# Editing a nanobody against a Planctomycetota nucleotidyltransferase family protein

A surface that mixes charged and nonpolar groups poses a double problem: a binder must cover the nonpolar parts while compensating any polar group it strips of water. The site considered here, on a nucleotidyltransferase family protein from Planctomycetota, is such a surface, with acidic helix residues near phenylalanines and loop backbone. All structures and binding effects described are computational predictions, and none is a laboratory measurement.

Target sequence, possibly a single domain: MELSQDFREWLACLNATKTDYVVVGGHALAHHGCPRFTGDIDVLVKPSAENAARVLEALRAFGFGSLDITIHDLDRVGRVIQLGFPPQRIDILTSIDGLTWDEASADPSMATMTDVTVPFISRAALIANKRATGRLKDLADVEALEGRSGRPS

Starting nanobody (VHH): QVQLQESGGGLVQAGGSLRLSCTASGRIDNIVIMGWFRQAPGKEREFVATVWTDVDLTDYADSVKGRFTISRDNAKNTVYLQMNSLKPEDTAVYYCAAREGGGLSRKRSFGYWGQGTQVTVSS

The two are predicted to dock like this:
């Protein structure tokens, strides 16, 4: 799986500010062997005031320092911040369906992408997230993830 | 709209040291990376080192790792290149460069360049 230079730089900024996060969504699917077209990188961040401050530092370092985003936009569950324009966006989420932060961030699948270390949501947590979301495409993703992990072909 | 002013070049014997400086002025709010490139006579311009302005991320060309150190002073909008254990092959014009950020899908090349400062390393 490849990450664009923009996405690698974004994740490097998150790492440098010691932000608690995991990569979810389409890039996590690809990491677990189920590639899909995606123009976005989705990160789930720990919803706390301390971690929100670190996310804001990473945003400033990445060049989004003039945005009107505050700690309160990121310190509680249920928030989504989407930045950039097609074909590439970053999404910052404080929650995902079916899992708490602690559950989603348990035992992350770590990978090094060129020069950046990336914490991906575990396969099991991704399956649980997709089941809870429950759209037809999410259930197709579950089938692919389960077939990849142990289904005889 | 961004000006880069280099200083600190000169003539030095092999094994010696120099410190280059580059001060950025103008509309610098969107500059996220500053760095150094060099060009020896008859050669292509090559990457030397970069530093991010707001986080502790640096990168170096393999040929200078362990000998050169890039650093920044954000209060002065200045980056430094400390060049130690200099070799004749380090002889080049050294250019400061700056790159904007904040635009996903934007062109990610260095858009601002200084005039260059000569570094000559004699044997």
């Amino acid at each position: 799986m490849e990450l664009s230079q923009d996405f690698r730089e974004w994740l490097a900024c998150l790492n440098a500010t010691k932000t608690d996060y995991v990569v979810v969504g389409g890039h996590a699917l690809a990491h677990h062997g189920c590639p899909r077209f995606t123009g976005d990188i989705d990160v789930l961040v720990k919803p706390s005031a301390e971690n929100a401050a670190r996310v804001l530092e990473a945003l400033r370092a990445f060049g989004f320092g003039s945005l009107d985003i505050t700690i309160h936009d990121l310190d509680r569950v249920g928030r989504v911040i989407q930045l950039g324009f097609p074909p590439q966006r970053i999404d910052i989420l404080t929650s995902i369906d079916g899992l708490t932060w602690d559950e989603a961030s348990a035992d992350p699948s770590m990978a090094t992408m060129t020069d950046v270390t990336v914490p991906f949501i575990s396969r099991a947590a991704l399956i649980a997230n997709k089941r809870a979301t429950g759209r037809l495409k999410d259930l197709a993703d579950v089938e692919a993830l389960e077939g990849r992990s142990g289904r005889p072909s | 709209q961004v000006q880069l002013q280099e200083s600190g070049g000169g003539l030095v014997q092999a094994g010696g040291s120099l410190r280059l400086s580059c001060t950025a002025s103008g509309r610098i709010d969107n500059i996220v990376i500053m760095g150094w490139f060099r060009q020896a006579p008859g050669k292509e311009r090559e990457f030397v080192a970069t530093v991010w302005t707001d986080v502790d991320l640096t990168d170096y060309a393999d040929s200078v790792k362990g000998r050169f150190t890039i650093s920044r002073d954000n209060a002065k909008n200045t980056v430094y290149l400390q060049m130690n254990s200099l070799k004749p092959e380090d002889t080049a014009v050294y250019y400061c460069a700056a790159r904007e950020g904040g635009g996903l899908s934007r062109k990610r090349s260095f858009g601002y360049w200084g005039q260059g400062t000569q570094v000559t390393v004699s044997s």

Numbering is sequential along each chain and follows no antibody scheme. The binder's CDR2 lies against the target's helices, with Trp52 contacting target Glu9, Cys13, Ala61 and Phe62. In CDR3, Leu104 sits among target Phe62, Phe64, Gly84, Arg89 and Ile90, while Arg99 forms a salt bridge with target Glu9 and Arg108 with both Asp6 and Glu9.

Every edit is to the binder. Each mutant is built from and compared with the reference, the best design so far, which is initially the starting nanobody.

## D54P

With D54P in CDR2, predicted binding is greatly reduced. Asp54 rests against target Ala61, whereas the mutant has no reliable placement on the target. Proline removes a backbone NH and restricts the chain, which may distort this loop.

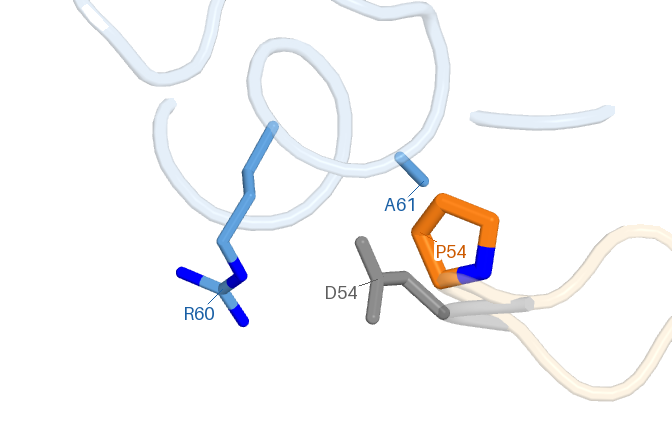
D54P near target Arg60 and Ala61, overlaid on the reference pose, with the old side chain gray, the new one orange and target residues blue. Throughout, dashed lines are the polar contacts of just the one model drawn; the text goes by what most predictions agree on, which may be fewer bonds.

## W52E/D54E/G103N/L104I

The mutant W52E/D54E/G103N/L104I is far less likely to bind, by the model, and its position is uncertain. In CDR2, Glu52 puts an acid where tryptophan meets target Glu9, and Glu54 lengthens another. In CDR3, Asn103 adds bulk near target Asp6, and Ile104 moves the leucine's branch point. Charge repulsion is plausible, but no edit is isolated.

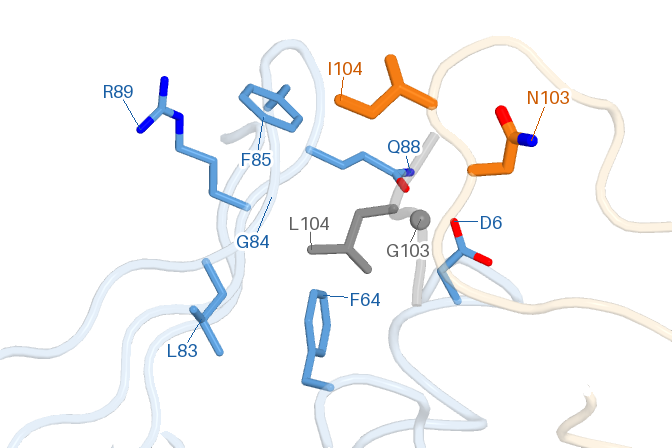
L104I and G103N overlaid on the reference pose, near target Asp6, Phe64 and Phe85.

## D54Y/G101K/L104G/S105W

D54Y/G101K/L104G/S105W underperforms heavily in silico, with no dependable pose. Tyr54 enlarges the residue beside target Ala61. In CDR3, large side chains replace Gly101 and Ser105, which only graze the target, while Leu104 loses its side chain altogether. Either crowding or lost nonpolar contact could be responsible.

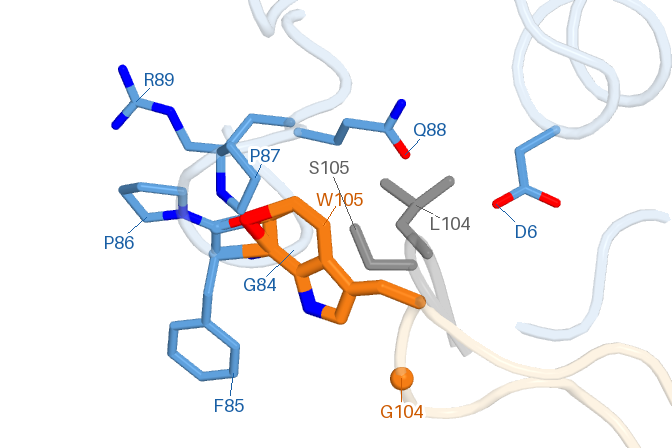
S105W and L104G, with target Asp6 and the stretch from Gly84 to Arg89.

## L104S

L104S alone is expected to give a much weaker binder, and the model cannot place it with confidence. Serine is too short and polar to reproduce leucine's contacts with target Phe62, Phe64 and Ile90. This single edit suggests that Leu104 is a hydrophobic anchor.

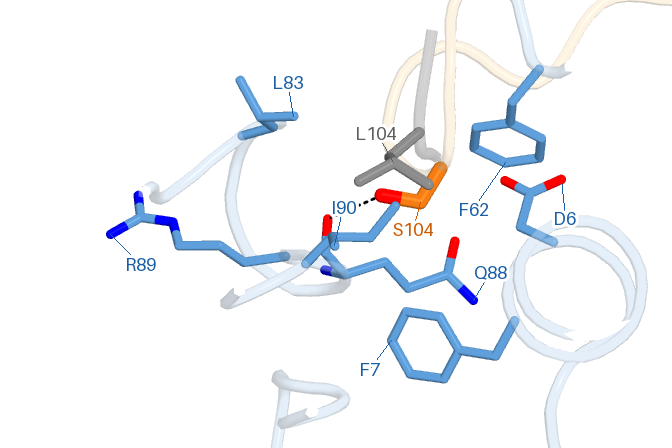
L104S among target residues including Phe7, Phe62 and Ile90.

## I33V/W52R/D54I

Under I33V/W52R/D54I, the modelled interaction gets much weaker and no convincing pose emerges. Ile33 in CDR1 has no persistent target contact, and Ile54 removes a charge beside target Ala61. Arg52 could in principle pair with target Glu9, but may suit the nonpolar Cys13 and Phe62 poorly. The three effects cannot be separated.

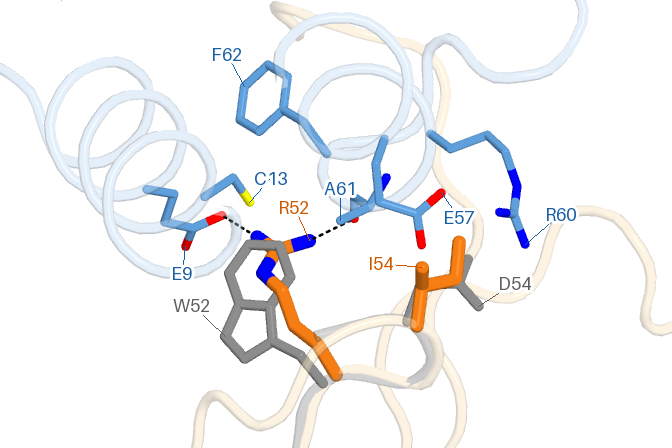
W52R and D54I, with target Glu9, Cys13, Arg60, Ala61 and Phe62.

## W52F/D54R/G102N

W52F/D54R/G102N outperforms by a wide margin in silico and becomes the reference. The smaller Phe52 ring keeps target Glu9 and Cys13 but gives up Ala61 and Phe62. Arg54 lies along target Arg60 as well as Ala61, despite the shared positive charge. In CDR3, Asn102 hydrogen-bonds to the target's Phe62 backbone, as glycine did, and adds packing against Phe62 and Phe64.

Elsewhere, binder Leu57 reaches target Cys13, the Gly103 backbone bonds to target Asp6, and Arg106 meets target Phe85. Both loops appear to seat better, although the credit belongs to the edits jointly.

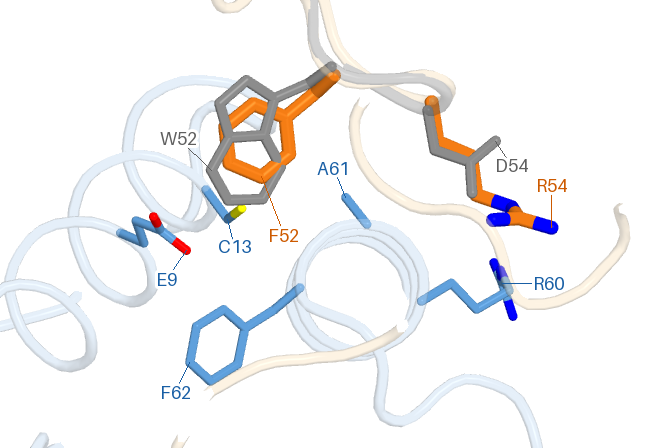
W52F and D54R beside target Glu9, Cys13, Arg60, Ala61 and Phe62.

## D59Y

With D59Y in CDR2, predicted binding is improved, and the edit is carried forward. Asp59 has no stable target contact, and Tyr59 only brushes target Glu9, Ala12 and Asp115. Such light contact explains little; removing a negative charge near two target acids may matter more.

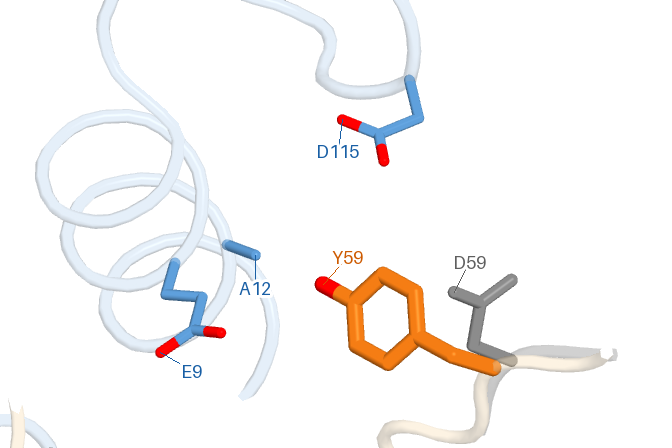
D59Y near target Glu9, Ala12 and Asp115.

## Y59W/N102V/L104N

Y59W/N102V/L104N is expected to be a far weaker binder. Trp59 leans on target Asp115, and Val102 retains contact with both phenylalanines but loses the hydrogen bond to target Phe62. In the reference, Leu104 is enclosed by target residues including Phe7, Phe62, Phe64 and Ile90, and bonds backbone to backbone with Phe85. Asn104 merely skims Phe85, and the bond from binder Gly103 to target Asp6 also disappears. The pattern fits a dislodged anchor, though the other edits may contribute.

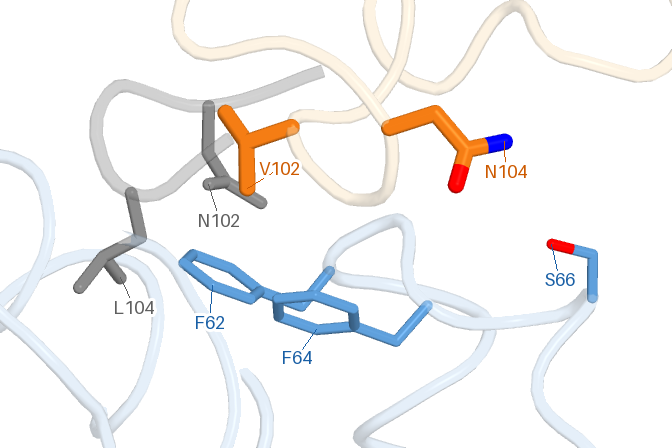
L104N and N102V, with the reference overlaid on the new pose, near target Phe62, Phe64 and Ser66.

## R54P

R54P makes the nanobody much less likely to bind, by the model. Proline keeps target Ala61 but loses Arg60, so relieving the like-charge pairing brings no net benefit. Binder Val55 shifts from target Ala16 and Ala61 to Ala12 and Cys13, and Leu57 from Ala12 to Glu9. This rearrangement supports the inference that proline disturbs CDR2.

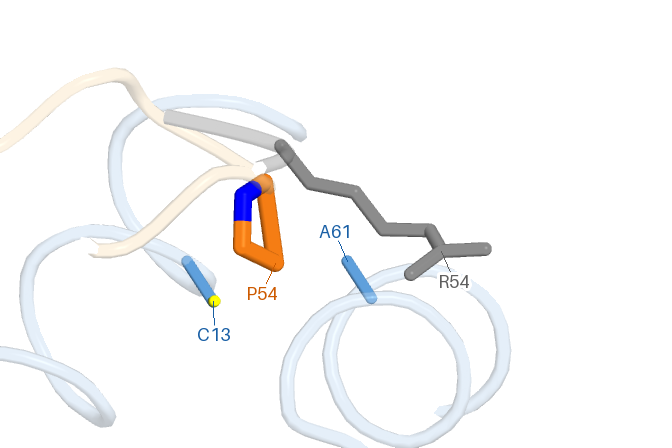
R54P near target Cys13 and Ala61, with the reference overlaid on the new pose.

## F52R/Y59F/N102R/S105R

For F52R/Y59F/N102R/S105R, predicted binding is sharply reduced and the pose is unresolved. Phe59 drops the tyrosine hydroxyl, while arginines replace the residues touching target Cys13 (position 52), Phe62 (102) and Phe64 (102 and 105). These largely nonpolar surroundings may offer too little compensation for the added charges.

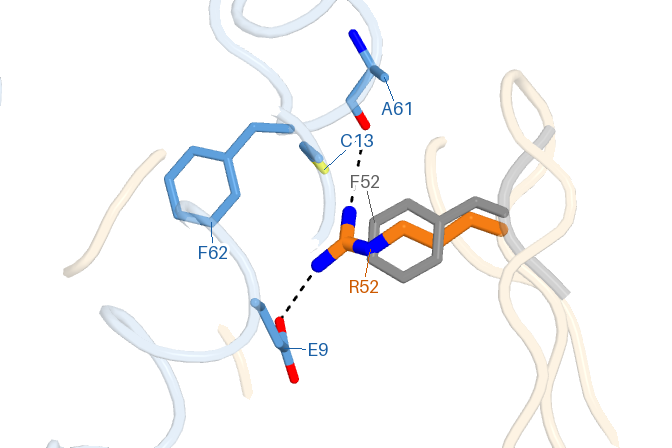
F52R with target Glu9, Cys13, Ala61 and Phe62.

## T53V

T53V leaves predicted binding essentially unchanged, and the reference keeps threonine. Neither side chain at this CDR2 position holds a lasting target contact. Binder Val32 gains contact with target Phe62 while Leu104 loses Arg89, with no evident net effect.

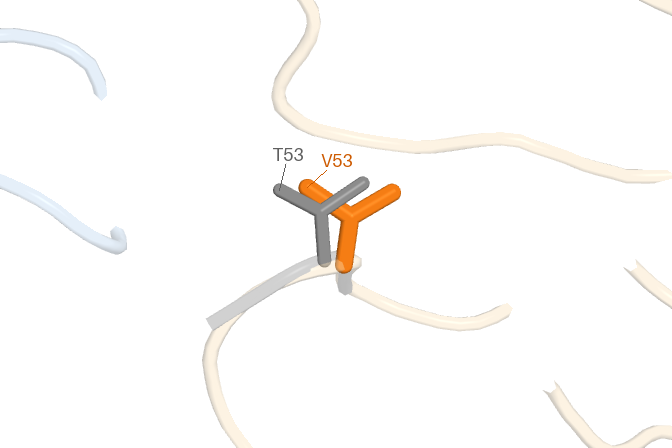
T53V, with no target residue close enough to be drawn.

## I31V/I33V/S105A/S109E

With I31V/I33V/S105A/S109E, the modelled interaction gets stronger, and all four edits enter the reference. The CDR1 valines and CDR3 Glu109 make no sustained target contact, and Ile33's faint touch on target Glu9 is lost. Ala105 meets target Phe64 as serine did, without a hydroxyl to desolvate. Binder Arg108 gains target Gln5, and Leu104 loses Arg89. These small shifts do not clearly explain the gain.

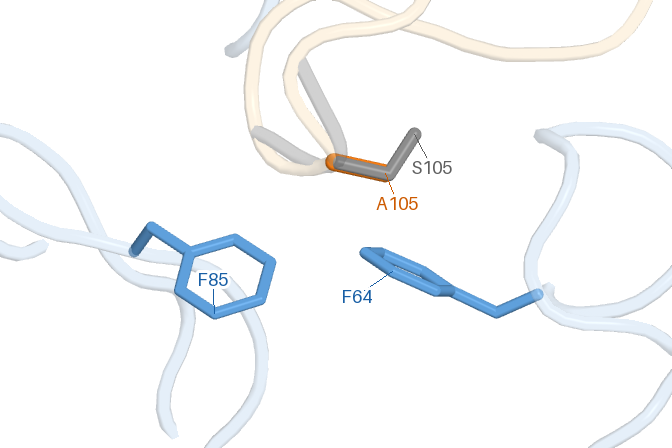
S105A beside target Phe64 and Phe85.

## L57F

L57F in CDR2 is expected to yield a much weaker binder. The ring keeps leucine's contact with target Ala12 and extends to Asp115, while binder Arg108 loses target Gln5. An added contact need not be favorable: a bulky ring beside a carboxylate may fit poorly, although the contacts hardly account for so large a drop.

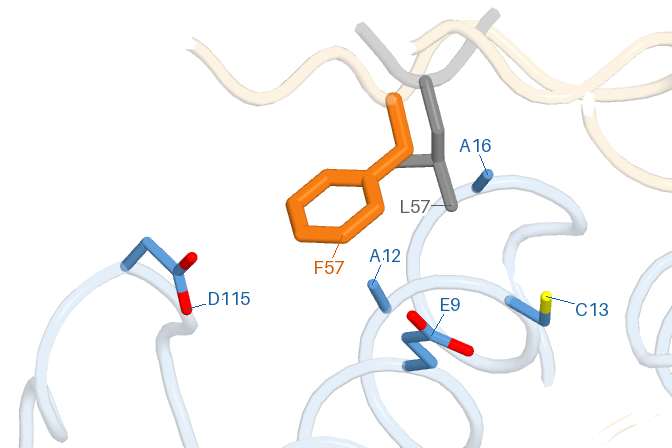
L57F with target Glu9, Ala12, Cys13, Ala16 and Asp115.

## F52M/L57F/L104I

F52M/L57F/L104I underperforms markedly in silico. Met52 preserves the contacts with target Glu9 and Cys13, and Phe57 spreads from Ala12 onto Arg8, Glu9 and Asp115. Ile104 retains leucine's packing partners but loses the backbone bond to target Phe85, with which binder Arg106 also loses contact. Since L57F alone is strongly unfavorable, the other two edits cannot be judged here.

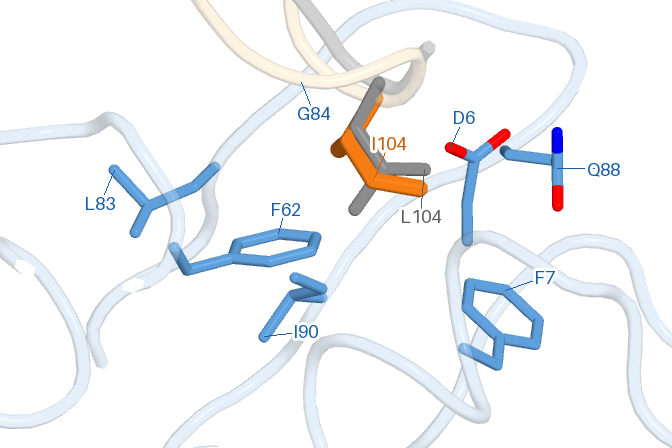
L104I among target residues including Phe7, Phe62 and Ile90.

## Y59E/R99E/G103E

Y59E/R99E/G103E is far less likely to bind, by the model. Tyr59, which by now rests against target Glu9, gives way to a like charge. In CDR3, Glu99 forfeits the salt bridge to that same acid, and Glu103 loses the backbone bond to target Asp6. The bonds from binder Asn102 and Leu104 to the target backbone also vanish, consistent with repulsion unseating the loop.

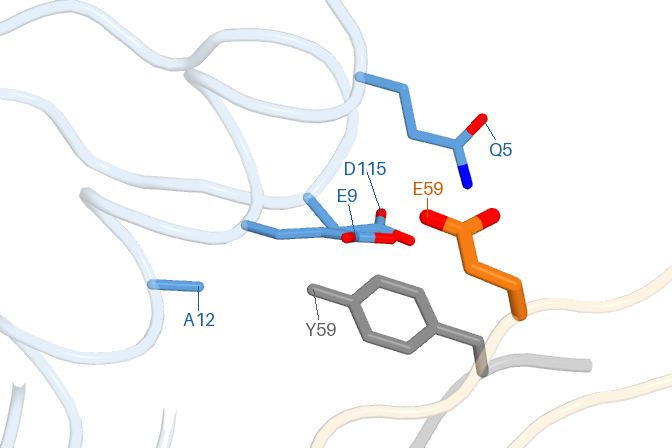
Y59E near target Gln5, Glu9, Ala12 and Asp115.

## F52N

With F52N, the modelled interaction gets far weaker. Asn52 hydrogen-bonds to the backbone of target Ala61 but abandons Glu9 and Cys13, and binder Asn102 loses target Phe64. The new polar bond apparently cannot replace the ring's packing.

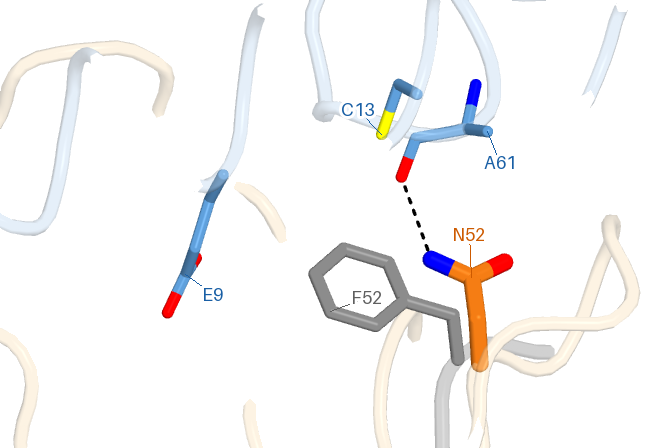
F52N with target Glu9, Cys13 and Ala61.

## The resulting design

The best design overall carries I31V/I33V/W52F/D54R/D59Y/G102N/S105A/S109E. It is expected to be a much stronger binder than the starting nanobody, and its interface is modelled with confidence.

Its sequence: QVQLQESGGGLVQAGGSLRLSCTASGRIDNVVVMGWFRQAPGKEREFVATVFTRVDLTYYADSVKGRFTISRDNAKNTVYLQMNSLKPEDTAVYYCAAREGNGLARKREFGYWGQGTQVTVSS

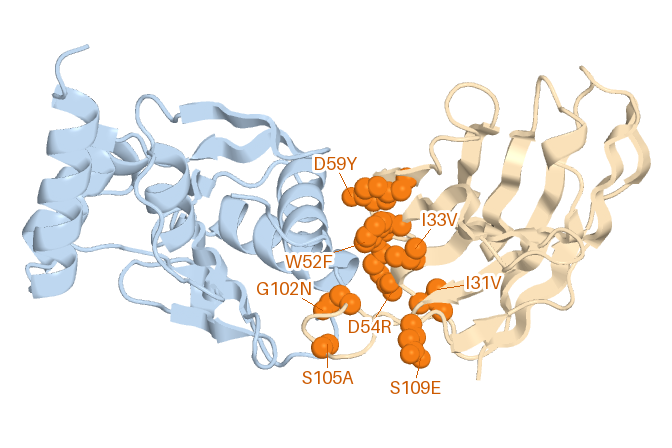
The whole final complex, with the target pale blue, the binder pale orange and side chains that differ from the start as orange spheres.

## What this target asks of a binder

The predictions favor two hydrophobic anchors on the binder: leucine at 104, among target Phe7, Phe62, Phe64 and Ile90, and an aromatic ring at 52, against target Glu9 and Cys13. The best design also fastens CDR3 with hydrogen bonds from Asn102, Gly103 and Leu104 to target Phe62, Asp6 and Phe85, respectively.

Facing the target's acids, the model prefers positive or neutral residues, with Arg99 paired to Glu9, Arg108 to Asp6, and tyrosine at 59. Aliphatic Val55 and Leu57 cover the helical alanines, and Arg54 is accommodated along target Arg60 and Ala61.

Single edits argue against proline at 54, phenylalanine at 57, and small polar residues at either anchor. Combined edits also caution, less conclusively, against charge at 52 and new acids facing target Asp6 and Glu9.